# A two-helix minibinder against a DUF3244 domain protein

The target, a DUF3244 domain-containing protein from a Flavobacteriaceae bacterium: MKKLLLIGFIFFAVISSGFSKSGLTIPVNQTFILGELNAKNYSAEFANVSEFKVLITIQSKTSAQILNELELQPNQKIKLFISKDEIAYFKNDNEQVVKVSLDLNKGVEGMRYIKEK

The starting binder, 63 residues long: DIKEDIFFLEMDIRMLERRLAYLRRRLRSAGRGERERLRELIATVEENLADARRELARVKAAA

In silico complex, binder last:
């Protein structure tokens, strides 16, 4: 039973890795960037699997305007619809790493971490 | 949980490896106007990957 559940979890993660699931470990004082090079609208589901909040910012690529700001609380899951003309930022301003589960409905280009000053 | 930490780091590394492969492919076919930006992105992702690999090794050694 326990071995079967573990195998199922690994198999699900492998099947999803092409388009849908990633596990992010956002380092202290860093920001994860999603969609910097993306050319398609997409949906994204984020789950905070840490004890500390993550700050989410949605910015227009065209105007650089901040379109939305929200906090993803510990153990909170949220689904967003993100335009091809938007970039999403996930900021960790805590003193510990934070873990975020990311589930996308299609491949999204332009993922990386940047360090904050 | 150490096992969960390892799992998330391994997934992060796989994601970063795919990003790096994509950027390198784009660089091979890029025009002059794109090349400097792509090199900057590649350098960033290479650094991200090195950091993630170092952290994974640290966590595994502590397990």
């Amino acid at each position: 039973m326990k071995k079967l559940l573990l195998i199922g979890f690994i198999f699900f993660a492998v099947i999803s890795s092409g388009f849908s699931k990633s596990g992010l470990t956002i380092p202290v004082n860093q920001t994860f960037i999603l969609g910097e090079l993306n050319a398609k609208n997409y949906s994204a589901e984020f789950a905070n699997v840490s004890e500390f909040k993550v700050l989410i910012t949605i910015q227009s690529k065209t105007s650089a305007q901040i379109l939305n700001e929200l906090e993803l609380q510990p153990n909170q899951k949220i689904k967003l619809f993100i335009s091809k003309d938007e970039i999403a930022y996930f900021k960790n301003d805590n003193e510990q790493v934070v873990k975020v589960s990311l589930d996308l409905n299609k491949g999204v280009e332009g993922m990386r971490y940047i360090k904050e000053k | 949980d150490i096992k969960e930490d390892i799992f998330f780091l391994e997934m992060d590394i796989r994601m970063l490896e795919r990003r790096l492969a994509y950027l390198r492919r784009r660089l091979r076919s890029a025009g002059r106007g794109e090349r400097e930006r792509l090199r900057e992105l590649i350098a960033t992702v290479e650094e991200n990957l090195a950091d993630a690999r170092r952290e994974l090794a640290r966590v595994k050694a502590a397990a």

The binder's first helix lies across target strand residues including Gly23, Thr25, Lys99, Met111 and Tyr113, and reaches the loop at Glu109. Its second helix meets target Glu36, Leu37, Arg112, Tyr113 and Lys115.

Every structure and outcome here comes from prediction, with no binding measured. Each candidate is built on the running best, initially the starting binder, and compared with it.

## Around target Tyr113 and Lys99

What happens when N48W puts tryptophan on the binder's second helix?

Result: The candidate ranks far worse. Binder Asn48 packs against target Tyr113 and hydrogen-bonds to its backbone. With tryptophan, no reliable binding pose emerges, perhaps because the large ring cannot reproduce that close polar fit.

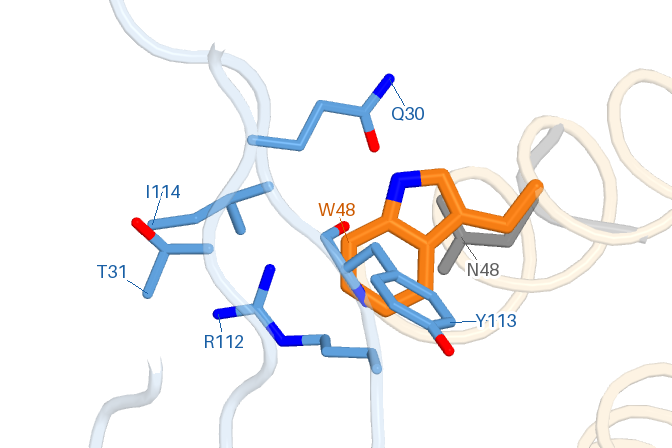
N48W overlaid on the earlier pose near target Arg112, Tyr113 and Ile114, with the old side chain gray, the new one orange and target residues blue. The close-ups each come from a single predicted structure, whose polar contacts are dashed; the text goes by what most predictions agree on, which may be fewer bonds.

How do D5T and R18E on the first helix fare together with L41H on the second?

Result: They underperform badly in silico, leaving the binder's placement uncertain. In the running best, Asp5 forms a salt bridge with target Lys99, Arg18 grazes target Ser22, and Leu41 packs against target Leu37 and Arg112. Losing the charge pair or the nonpolar packing could hurt, but the changes cannot be judged separately.

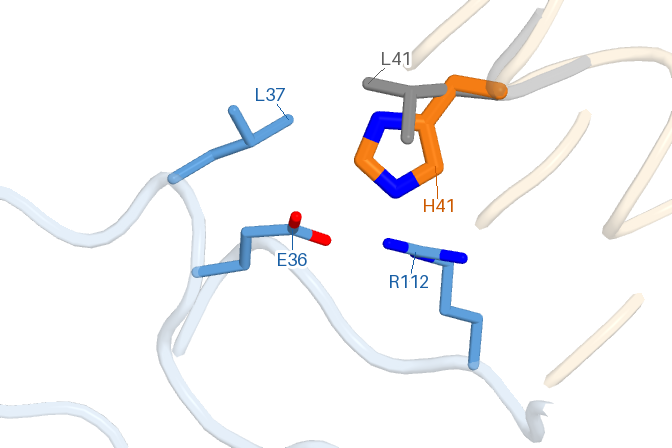
L41H overlaid on the earlier pose beside target Glu36, Leu37 and Arg112.

What does a small, branched side chain do at binder position 48, with N48V?

Result: This candidate ranks far worse and has no dependable pose. Valine is close to asparagine in size, but its side chain cannot hydrogen-bond to the backbone of target Tyr113. Excess bulk therefore seems an incomplete explanation for this position's sensitivity.

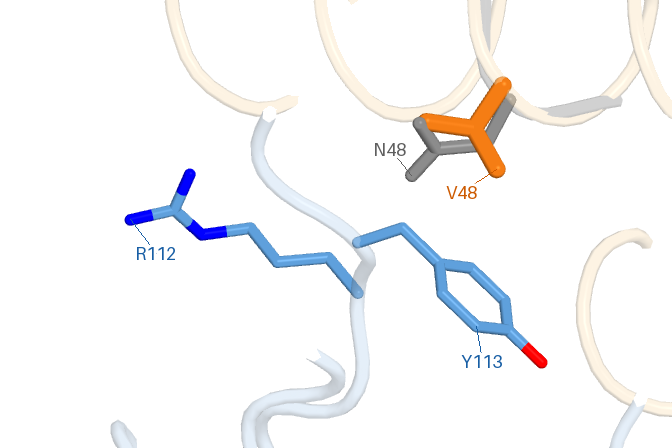
N48V overlaid on the earlier pose beside target Arg112 and Tyr113.

What comes of D5L alone, near the start of the first helix?

Result: It underperforms by a wide margin in silico, with no trustworthy complex. Leucine suits helices but lacks the negative charge that pairs binder Asp5 with target Lys99. Since nothing else changes, that salt bridge probably matters.

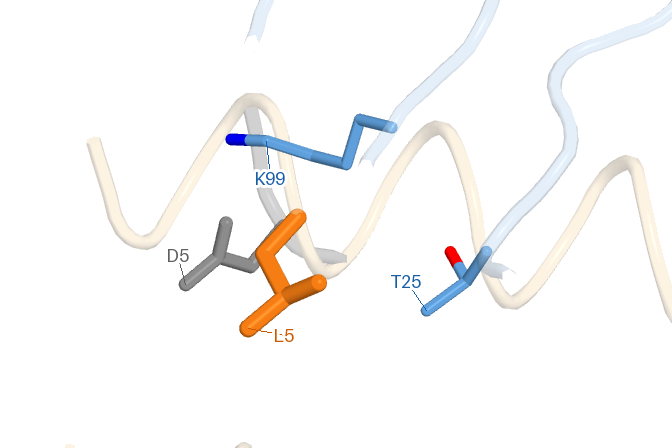
D5L overlaid on the earlier pose near target Thr25 and Lys99.

How does the second helix respond to a flexible side chain, with N48M?

Result: The candidate ranks much worse, and the binder finds no convincing position. Methionine can bend to fit a surface, yet it has no amide to offer the backbone of target Tyr113. Tryptophan, valine and methionine together suggest that asparagine's particular hydrogen-bonding geometry is important.

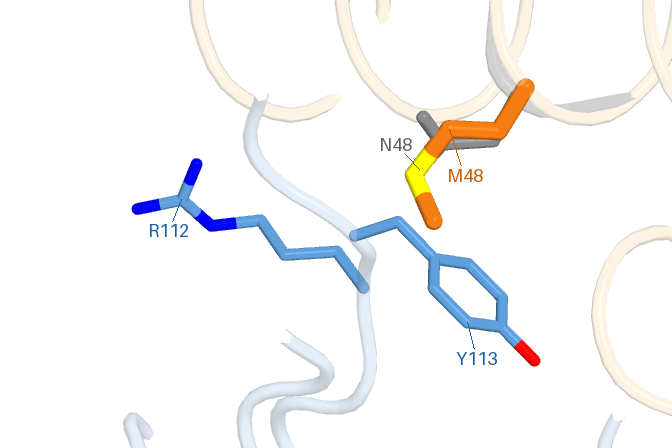
N48M overlaid on the earlier pose next to target Arg112 and Tyr113.

## Along the first helix

What follows from combining M11H, L16A and Y22N?

Result: The combination ranks far worse and yields no reliable pose. Binder Met11 normally rests on target Ser22 and Gly23, Leu16 on target Tyr113, and Tyr22 on target Glu109. Each replacement is smaller or more polar, so weakened packing is plausible, though no single change can be blamed.

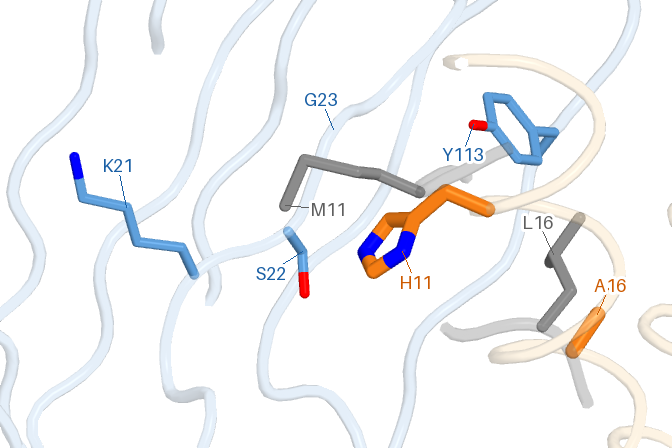
M11H and L16A with target Lys21, Ser22, Gly23 and Tyr113.

How does the binder do with F7A, F8K and R26V?

Result: It underperforms heavily in silico, and its docking becomes uncertain. Binder Phe7 has no consistent target contact and Arg26 only brushes target Leu37, whereas Phe8 packs against target Gly23, Val49 and Lys99. F8K is the natural suspect, since it swaps that ring for a positive charge near a target lysine, but this candidate does not isolate it.

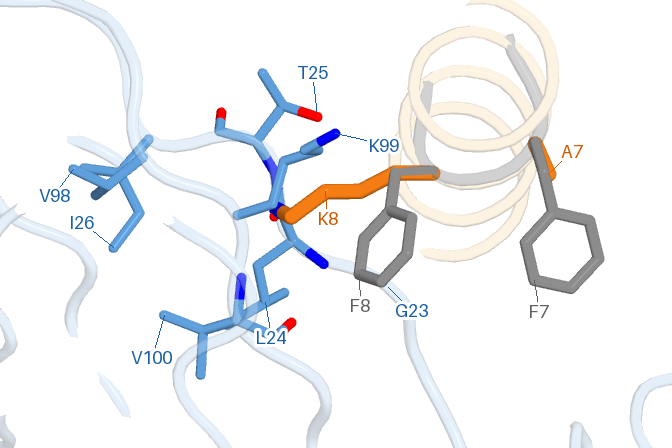
F8K and F7A overlaid on the earlier pose near target Gly23, Thr25 and Lys99.

What is the effect of removing a hydroxyl group with Y22F?

Result: The candidate ranks about the same, and the running best keeps tyrosine. Either ring at binder position 22 packs against target Glu109, which suggests that the hydroxyl contributes little.

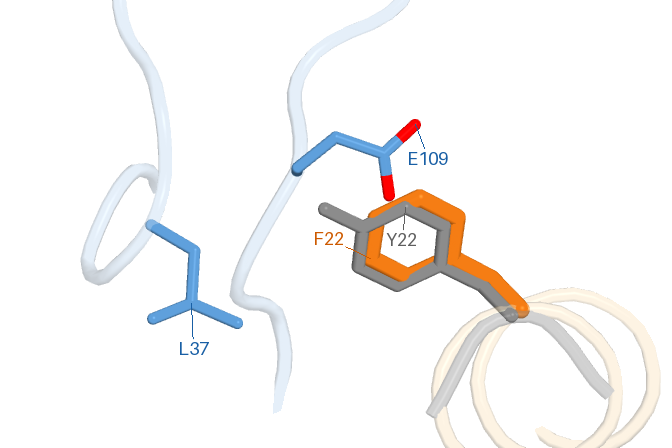
Y22F beside target Leu37 and Glu109.

Where do L16G and L23F, joined by N48R on the second helix, leave the design?

Result: It ranks far worse, without a credible pose. Binder Leu16 and Asn48 both contact target Tyr113 in the running best, while Leu23 only skims target Leu37. Glycine removes a packing side chain and tends to loosen helices, and arginine is much longer than asparagine. Any of the changes may contribute.

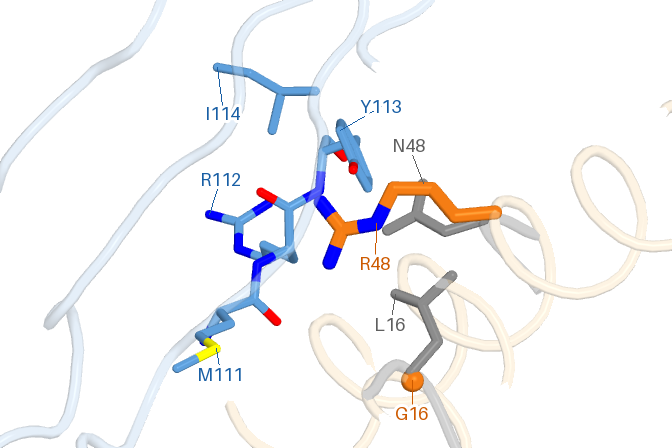
N48R and L16G overlaid on the earlier pose near target Met111, Arg112, Tyr113 and Ile114.

## The target's Glu109 loop and neighboring strands

What happens with R19F on the first helix plus L41I and V59A on the second?

Result: This candidate outperforms the running best in silico and replaces it, so all three changes carry forward. Binder Arg19 pairs with target Glu109 and packs on Met111; Phe19 gives up that salt bridge and packs on target Leu37, Gly110 and Met111. Binder Ile41 keeps leucine's contacts with target Leu37 and Arg112, and position 59 has no lasting target contact either way.

Elsewhere, binder Met15 gains packing against target Leu24, and binder Thr44 gains a hydrogen bond to target Arg112. A snugger overall fit may explain the improvement, but the credit belongs to the set.

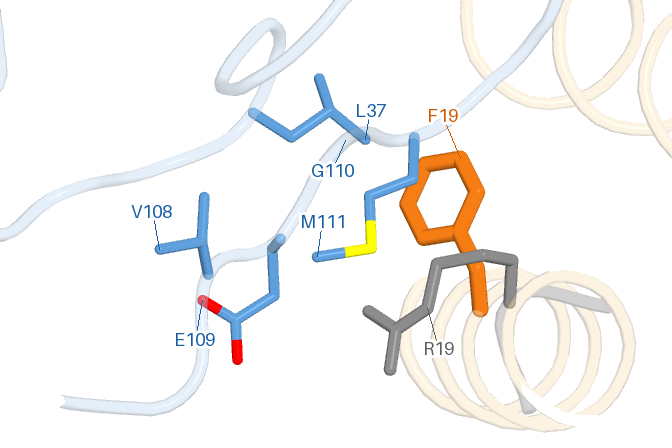
R19F among target Leu37, Val108, Glu109, Gly110 and Met111.

How does D12S, a shorter and uncharged side chain on the first helix, compare?

Result: It ranks worse. Binder Asp12 hydrogen-bonds to and packs against target Tyr113, while its backbone hydrogen-bonds to that of target Gly23. Ser12 instead bonds to the backbone of target Thr25. That new bond apparently does not make up for losing the link between two target strands.

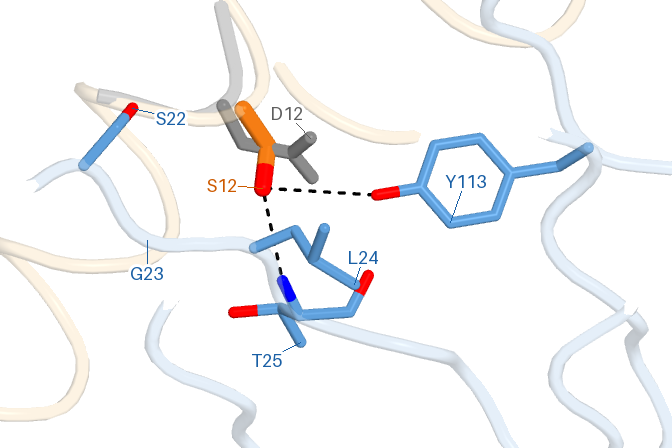
D12S with target Ser22, Gly23, Leu24, Thr25 and Tyr113.

What does F8M do by trading a ring for a flexible nonpolar chain?

Result: The candidate underperforms sharply in silico. In the running best, binder Phe8 covers target Gly23, Val49, Lys99 and Ser101, but Met8 retains only Gly23. The salt bridge from binder Glu4 to target Lys99 also disappears. The broad ring may both fill this patch and steady the charge pair next to it.

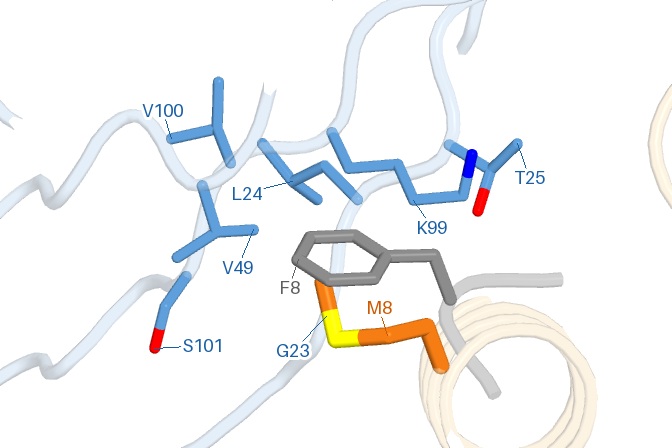
F8M near target Gly23, Val49, Lys99 and Ser101.

How does N48V fare in the binder that now carries Phe19, Ile41 and Ala59?

Result: Again it ranks far worse, with no well-defined pose. Valine removes the side-chain hydrogen bond to the backbone of target Tyr113, and the gains elsewhere do not appear to compensate.

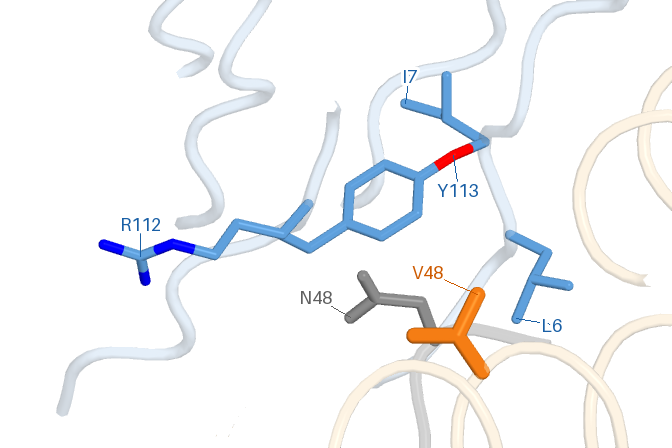
N48V with target Arg112 and Tyr113.

What happens when F19E puts a negative charge on the first helix?

Result: The candidate ranks better and becomes the running best, carrying Glu19 forward. Binder Phe19 packs on target Leu37, Gly110 and Met111. Glutamate loses Leu37 but keeps the other packing and adds hydrogen bonds to the backbone of Gly110 and Met111. A carboxylate is well suited to accepting bonds from backbone NH groups, which probably explains the gain despite the nearby negative charge of target Glu109.

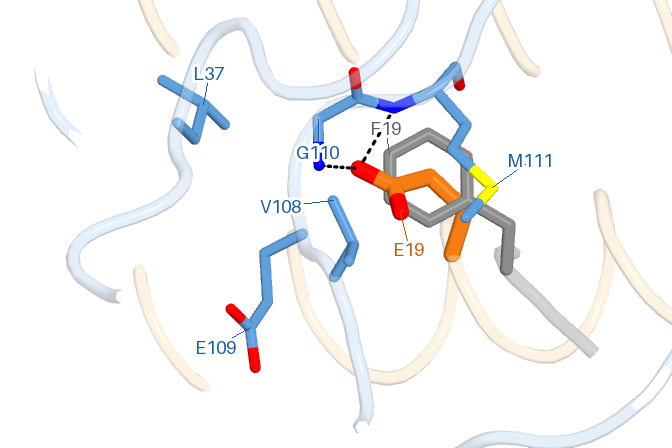
F19E beside target Leu37, Glu109, Gly110 and Met111.

How do D5Y and F8I on the first helix work with V45P on the second?

Result: Together they underperform severely in silico, and no reliable complex forms. The changes remove binder Asp5's charge partner role with target Lys99 and the Phe8 ring that covers target Gly23, Val49 and Lys99. Binder Val45 only lightly touches target Met111 and Arg112, but proline there could kink the helix. Their separate effects are unknown.

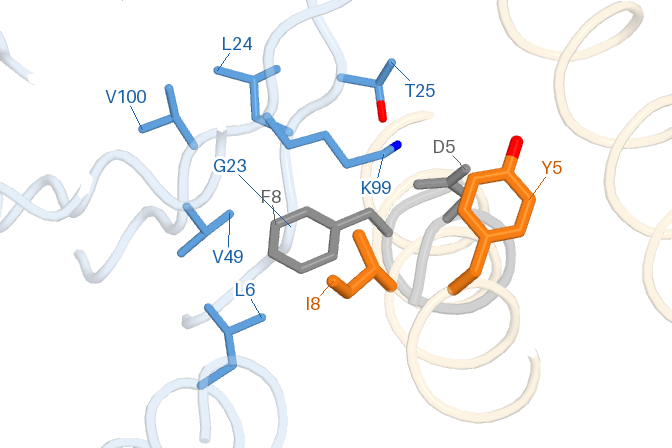
F8I and D5Y near target Gly23, Thr25, Val49 and Lys99.

What does reversing the charge at binder position 19 with E19K do?

Result: It ranks far worse. Lys19 forms a salt bridge with target Glu109, hydrogen-bonds to the backbone of target Val108 and still packs on Met111. However, it loses glutamate's backbone bonds to Gly110 and Met111 and its packing on Gly110. Matching that stretch of backbone seems to matter more than pairing with the nearest charge.

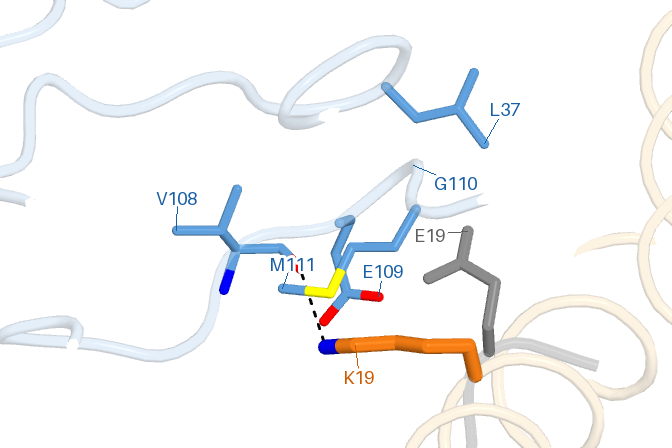
E19K beside target Val108, Glu109, Gly110 and Met111.

What is the effect of adding a hydroxyl group with F8Y?

Result: The candidate ranks about level, so the running best keeps phenylalanine. Binder Tyr8 packs on target Gly23, Val49 and Lys99 just as Phe8 does. Set beside the methionine result, this suggests that the aromatic ring is the useful feature.

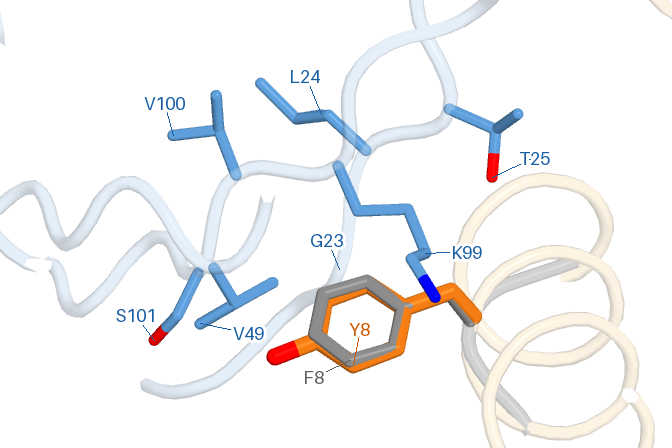
F8Y near target Gly23, Val49, Lys99 and Ser101.

## What this target wants

The best design overall carries R19E, L41I and V59A. It outperforms the starting binder in silico and has a confidently predicted interface.

Its sequence: DIKEDIFFLEMDIRMLERELAYLRRRLRSAGRGERERLREIIATVEENLADARRELARAKAAA

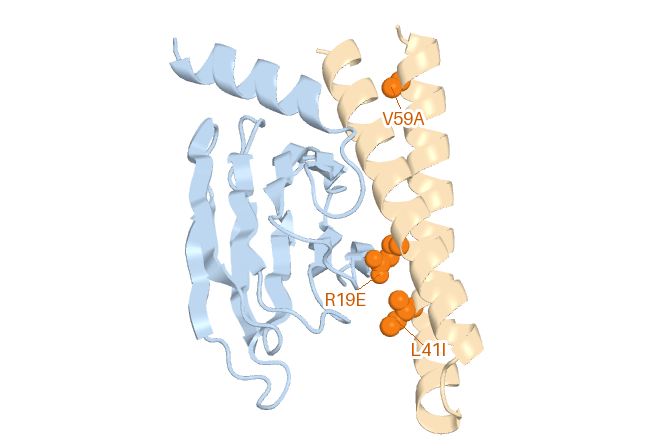
The whole final complex, with the target pale blue, the binder pale orange and side chains that differ from the start as orange spheres.

The predictions favor precisely placed polar side chains on the binder: Asn48 against the backbone of target Tyr113, Asp12 bonding to that same tyrosine, and Glu19 against the backbone of target Gly110 and Met111. Around target Lys99, they favor a negative charge at binder position 5 and an aromatic ring, phenylalanine or tyrosine, at position 8. Either ring also serves at position 22.

Binder Met11, Met15, Leu16 and Ile41 supply nonpolar packing, Thr44 hydrogen-bonds to target Arg112, and Glu4, Arg37 and Glu47 form salt bridges with target Lys99, Glu36 and Lys115, respectively. None of these is tested alone, so their individual importance is less certain.

The predictions argue against hydrophobic replacements for binder Asn48 or Asp5, serine at position 12, methionine at position 8, and lysine at position 19, even though that lysine makes a salt bridge.